Sequence changes in a minibinder against RNA 2',3'-cyclic phosphodiesterase

The target was RNA 2',3'-cyclic phosphodiesterase from Thermoproteota.

Target sequence: MVGRLARLRDSIAHTGVPMKTVEDENFHITLRFIGEVSEPVAAEIGERLASIRFERFRIELRGLGAFPRPDRPRVVWVGVGGGAGELRRIRDEVERILTSMGFSPEKQEFHPHVTLARIKGARNLPALVKLLREMGDVEVGSVEVSSIRLKQSILTRQGPIYKTLYEVKAASSGRV

Starting binder sequence: QEEPMDDEDQARDYHRRYGPLPVRMTDEQLAAFIAEAAAGKSEAEKRAIFAEIKEAQDRGEPSKYYLIQINLGPR

The predicted pose of the binder on its target:
Amino acid sequence: MVGRLARLRDSIAHTGVPMKTVEDENFHITLRFIGEVSEPVAAEIGERLASIRFERFRIELRGLGAFPRPDRPRVVWVGVGGGAGELRRIRDEVERILTSMGFSPEKQEFHPHVTLARIKGARNLPALVKLLREMGDVEVGSVEVSSIRLKQSILTRQGPIYKTLYEVKAASSGRV
Amino acid sequence: QEEPMDDEDQARDYHRRYGPLPVRMTDEQLAAFIAEAAAGKSEAEKRAIFAEIKEAQDRGEPSKYYLIQINLGPR
Repeated sequence: MVGRLARLRDSIAHTGVPMKTVEDENFHITLRFIGEVSEPVAAEIGERLASIRFERFRIELRGLGAFPRPDRPRVVWVGVGGGAGELRRIRDEVERILTSMGFSPEKQEFHPHVTLARIKGARNLPALVKLLREMGDVEVGSVEVSSIRLKQSILTRQGPIYKTLYEVKAASSGRV
Repeated sequence: QEEPMDDEDQARDYHRRYGPLPVRMTDEQLAAFIAEAAAGKSEAEKRAIFAEIKEAQDRGEPSKYYLIQINLGPR
């Protein structure tokens, strides 16, 4: 799966549009942006995440898209087709935990995606826009979801650096 | 190399790979980070997050943020 994502990302980079691509080890789906909290609050979030139970499931990665829109891309991504319902159930459990701790619920509809690149400039942008239109239904493949993680991101000029603070494994990995 | 990395270890590893620690993102880098990381937030919320990070950077404060993710990378 990572190899297929990497080939698609590299095709996007080949358009010549200035961009920062996502490295192979950093491909991910974000379930919830929390923002800045104290380390004790982050630790409490991690402890409460342990109550989330889910079984291993597969998701289908498909559809090339962009934020805010394919005709004005700033972030280029692959969407989720099959398995998105299971992702939403897990995200809803995460939301319940966070709202019970006083965090405001997310306002936007959950749109699961895998980021491939962040756009840095407008050179050759029409070529990227054309590619996004042509590959709106591209099928990349399926991947198994077996864990979720609480991450700390340290923001640098080279992009975010992620550190895993806590991991919740799927029950089908030998748990209930 | 198997040990969990703490803040000191992360800074040492970063310096080794990238040279002296950069202290600030450009406005374009920050906007792209927020568009990706906070995609579930409204535009008004994203602007507030942008302003919050810029204020912290102006005070010389570290910008640490937390997310819940599924990782797809090699592991």

All structures and changes in binding described here were computed, and none was measured.

1. The first step put threonine in place of binder Ala37 and phenylalanine in place of Ile70, and came out level with the starting design, the initial reference, in the prediction. Position 37, in the second helix, exchanged target Phe33 for Tyr162 and Lys163 as the pose shifted. On the binder's strand, Phe70 kept the backbone hydrogen bond to target Ile29 and still lay among hydrophobic residues, apparently an even trade.

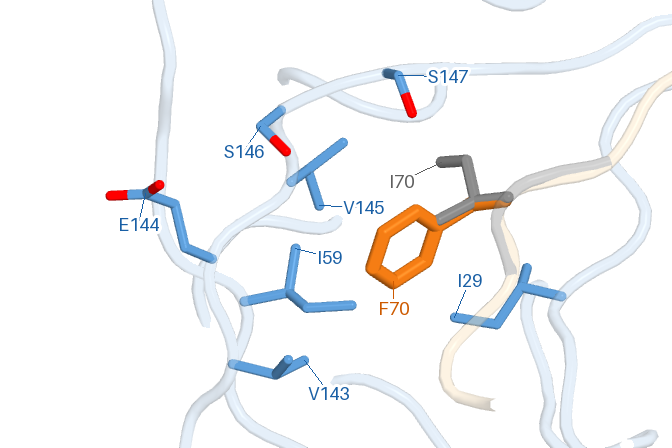
Phenylalanine (orange) in place of binder Ile70 (gray), with target residues including Ile29, Ile59, Val143 and Val145 in blue. Only one of the repeated predictions is pictured each time, with dashes for its possible hydrogen bonds; the text goes by what most predictions agree on, which may be fewer bonds.

2. Leucine in place of binder Tyr18, with aspartate in place of Ala35, left predicted binding about the same. In the first helix, position 18 lost its contact with target Gln158, while Asp35 in the second formed a salt bridge with target Arg74. The two effects may have cancelled, or both may have been small.

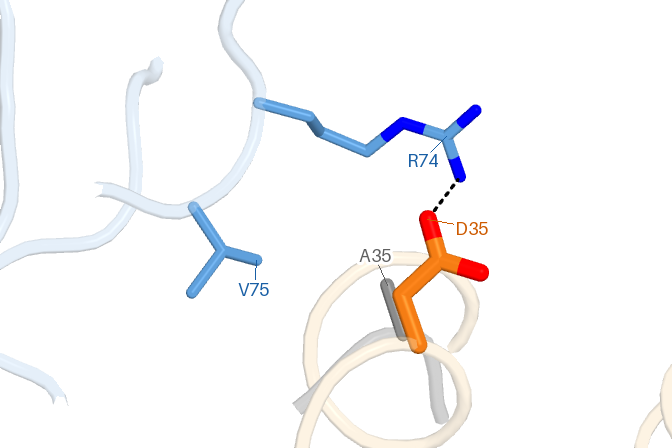
Aspartate in place of binder Ala35, with target Arg74 and Val75.

3. Proline in place of binder Asp6 and alanine in place of Asp7 were together neither favored nor disfavored by the calculation. Neither new residue, at the entrance to the first helix, made a lasting target contact. Removing Asp7 ended a close approach to the like-charged target Glu39, without evident benefit.

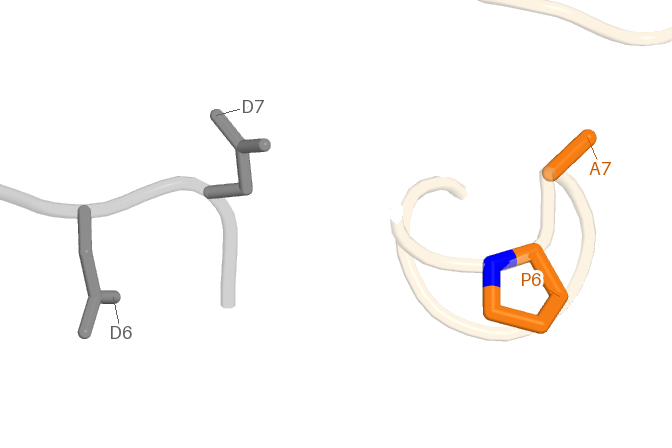
Proline and alanine in place of binder Asp6 and Asp7, with the old binder overlaid on the new pose.

4. Leucine in place of binder Ala37 was not expected to alter affinity. Both side chains rested against target Phe33, so the added hydrophobic bulk found no new partner.

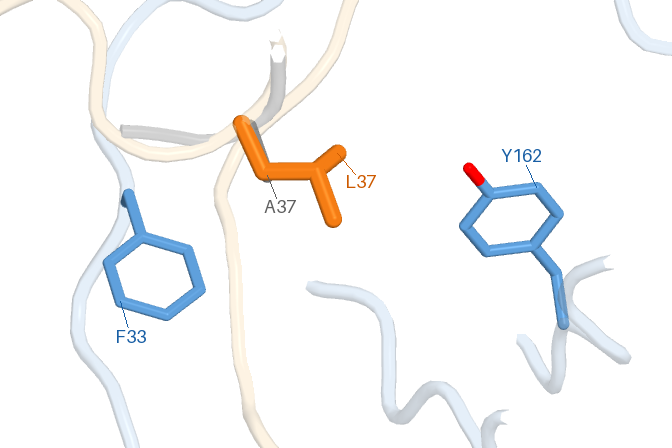
Leucine in place of binder Ala37, with target Phe33 and Tyr162.

5. With asparagine in place of binder Asp6, the design tied with the reference in the prediction. This loop position had no persistent target contact in either form, which probably made its charge unimportant in this pose.

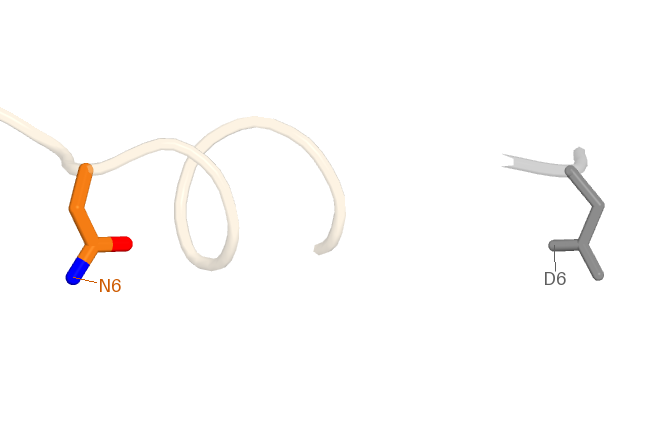
Asparagine in place of binder Asp6, with the old binder overlaid on the new pose.

6. Glutamate in place of binder Asp6 made no appreciable difference to computed binding. The longer acidic side chain also failed to engage the target, and the starting design remained the reference.

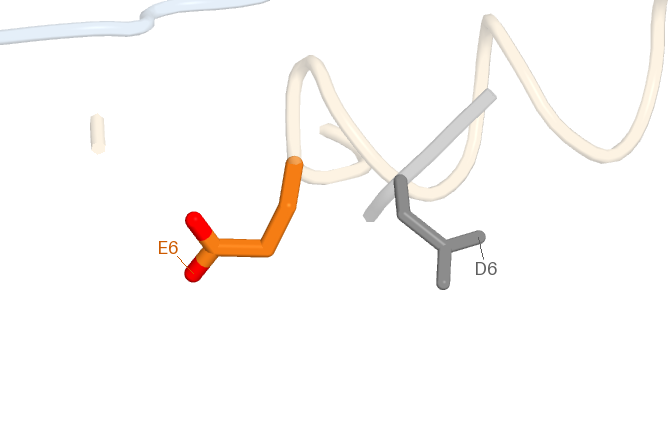
Glutamate in place of binder Asp6, with the old binder superposed on the new pose.

7. Glutamate in place of binder Gln69, combined with proline in place of Asn71, came out even in the prediction. On the strand, Glu69 traded a hydrogen bond with target His28 for a salt bridge with Lys151. Pro71 stayed against target Arg149 but lost the hydrogen bonds to it and to Lys151. The pose shifted, and the new charge pair may have offset these losses.

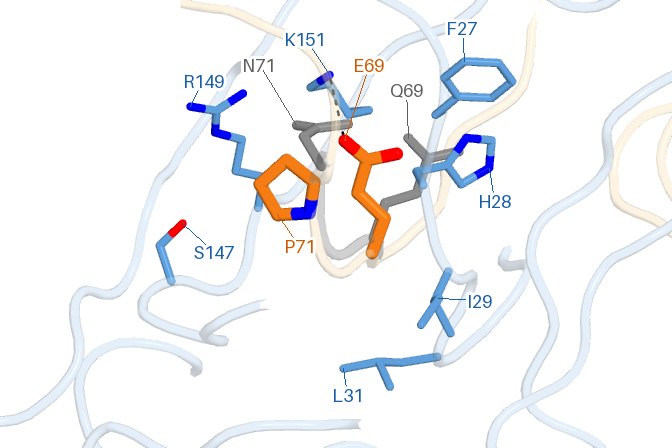
Glutamate and proline in place of binder Gln69 and Asn71, with target His28, Arg149 and Lys151.

8. Glutamate in place of binder Ser63 came out ahead in the prediction and gave a new reference. Serine, just before the strand, had lain against target Leu155 and shared a backbone hydrogen bond with it, whereas glutamate only grazed that region. The pose shifted, bringing binder Pro4, Met5 and Asp6 to target Phe67, Gln108 and Val75, respectively. The same contacts had appeared without benefit in steps 1 and 7, so they did not by themselves explain the gain.

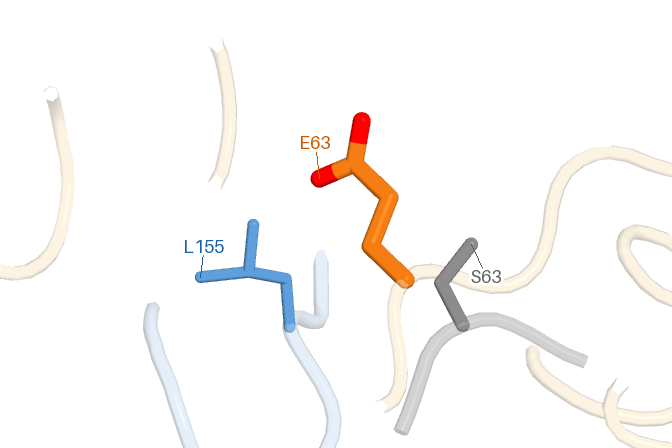
Glutamate in place of binder Ser63, with target Leu155.

9. Tryptophan in place of binder Glu8 was disfavored by the calculation and was dropped. In the reference's new pose, this first-helix glutamate lay against target Arg118, Leu155 and Pro160 and formed a salt bridge with the arginine. Tryptophan preserved the packing but could not supply the charge, and binder Asp6 lost hydrogen bonds to target His113 and Thr115. Charge pairing therefore seemed more valuable here than bulk.

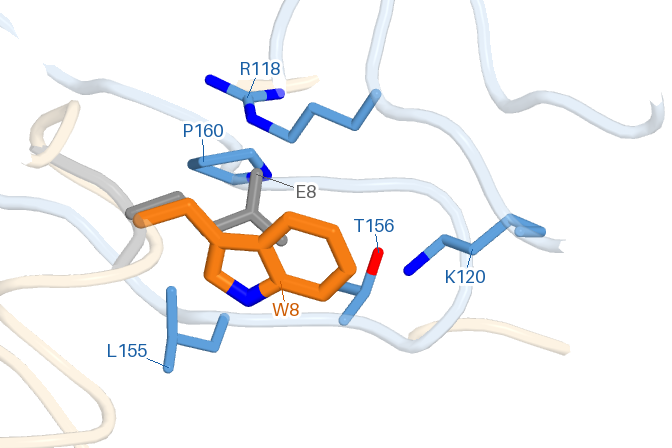
Tryptophan in place of binder Glu8, with target Arg118, Leu155 and Pro160.

10. Methionine in place of binder Ala11 left expected affinity essentially unchanged and was not retained. From the first helix, it reached target Leu155 and Pro160 in addition to Phe33. Binder Asp6 again lost its hydrogen bonds to target His113 and Thr115, perhaps offsetting the extra packing.

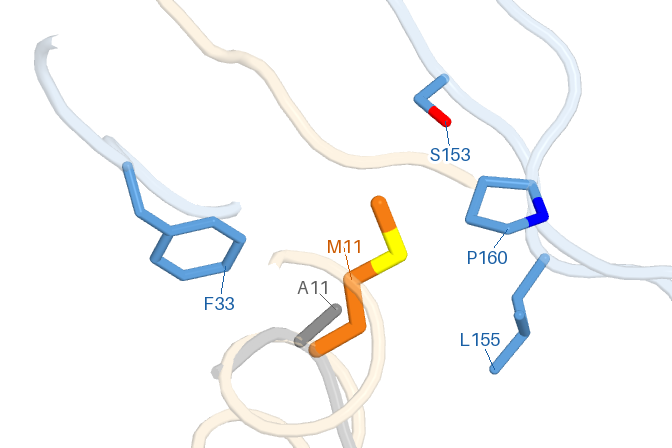
Methionine in place of binder Ala11, with target Phe33, Leu155 and Pro160.

11. Glutamine in place of binder Leu21 and leucine in place of Pro62 were together expected to enhance affinity, and both loop changes were carried forward. Gln21 remained against target Glu36, where a polar amide plausibly suited the carboxylate better than leucine had. Leu62 added a hydrophobic contact with target Ile154, and the adjacent binder Glu63 recovered the backbone hydrogen bond to target Leu155. Neither change was tested alone, so the credit could not be divided.

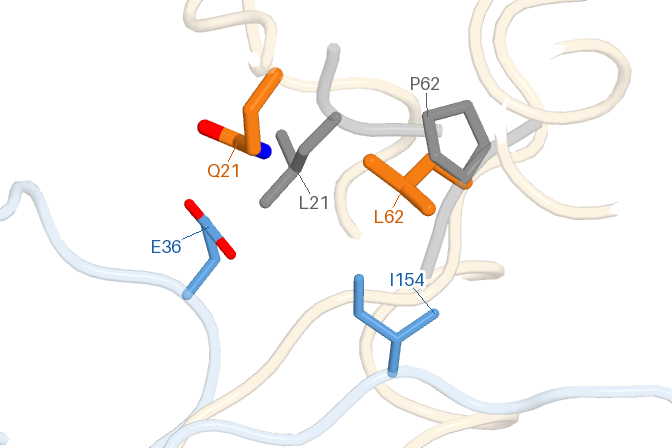
Glutamine and leucine in place of binder Leu21 and Pro62, with target Glu36 and Ile154.

12. Phenylalanine in place of binder His15 was favored by the calculation and entered the reference. Histidine had made no stable target contact from the first helix, but the phenyl ring settled against target Glu36. Hydrogen bonds also appeared from binder Asp7, Arg12 and Gln21 to target Tyr162, Thr156 and Glu36, respectively. Although some other contacts were lost, this suggested a better seated helix.

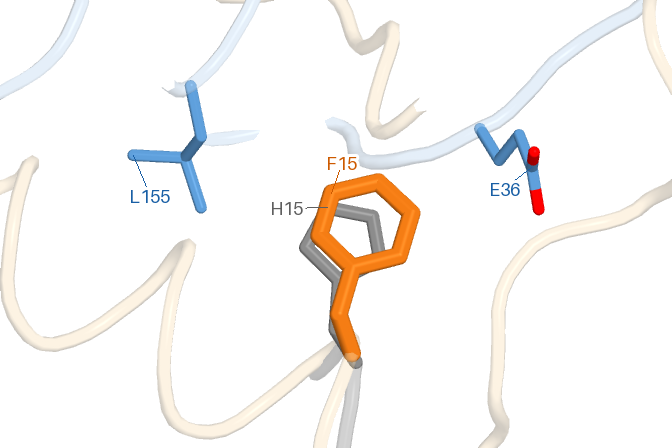
Phenylalanine in place of binder His15, with target Glu36 and Leu155.

13. With glycine in place of binder Asp9 and arginine in place of Tyr65, the design came out far behind in the prediction, and the reference stood. Glycine removed salt bridges to target Arg74 and Arg118 and may also have destabilized the first helix. On the strand, Arg65 kept the backbone hydrogen bond to target Ser153 but lost the tyrosine's packing against Ile154 and Leu155. Either change, or both, could have caused the large decline.

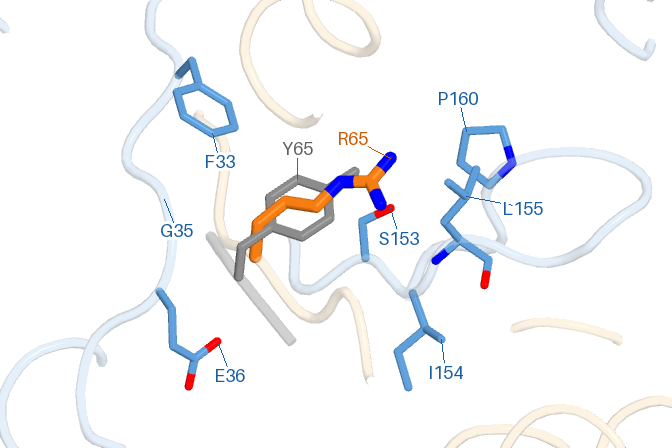
Arginine in place of binder Tyr65, with target Phe33, Ser153, Ile154 and Leu155.

14. Lysine in place of binder Glu3 was neutral in the calculation and was not adopted. Both residues, near the N-terminus, merely brushed target Gln108, so the charge reversal probably had little to act on.

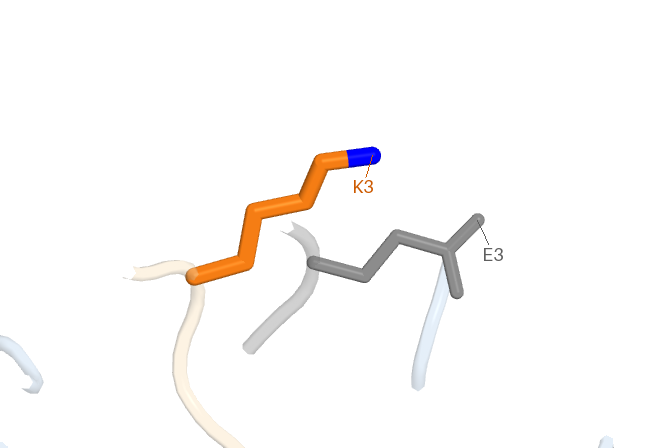
Lysine in place of binder Glu3, with the old binder overlaid on the new pose.

15. Proline in place of binder Asp7 drew level with the reference in the prediction and was not kept. It stayed against target Thr30 but gave up hydrogen bonds to His28 and Tyr162. Proline is often tolerated at the start of a helix, and renewed bonds from binder Asp6 to target His113 and Thr115 may have compensated.

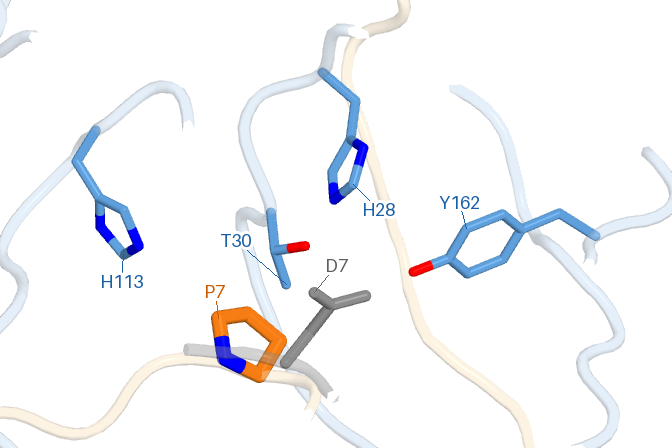
Proline in place of binder Asp7, with target His28, Thr30, His113 and Tyr162.

The best design was that of step 12, which carried Phe15, Gln21, Leu62 and Glu63 and came out far ahead of the start in the prediction, with a confidently modelled interface.

Final binder sequence: QEEPMDDEDQARDYFRRYGPQPVRMTDEQLAAFIAEAAAGKSEAEKRAIFAEIKEAQDRGELEKYYLIQINLGPR

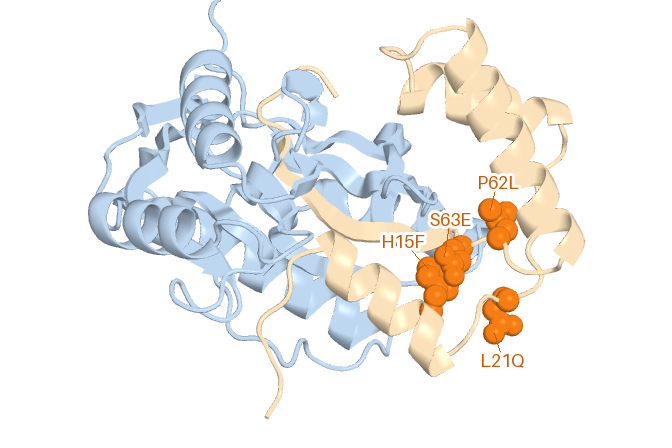
The final complex, with the target in pale blue, the binder in pale orange and the side chains that differ from the start as orange spheres.

Overall, the predictions favored a binder whose strand, from Tyr65 to Ile70, formed backbone hydrogen bonds with target strands on both sides. Binder Tyr65, Tyr66, Ile68, Ile70 and the following Leu72 supplied aromatic or aliphatic packing, although only positions 65 and 70 among these were varied. In the first helix, the favored pattern was acidic residues at 8 and 9 facing the target's Arg74 and Arg118 patch, with phenylalanine at 15 against target Glu36. In the loops, it was glutamate at 63, together with the pairing of a polar residue at 21 and a hydrophobic one at 62 beside target Ile154.

The calculations argued against trading the charge of binder Glu8 for bulk, and strongly against replacing Asp9 and Tyr65 together with glycine and arginine. Larger side chains at binder positions 11 and 37, and charge changes at positions that scarcely reached the target, brought no predicted gain.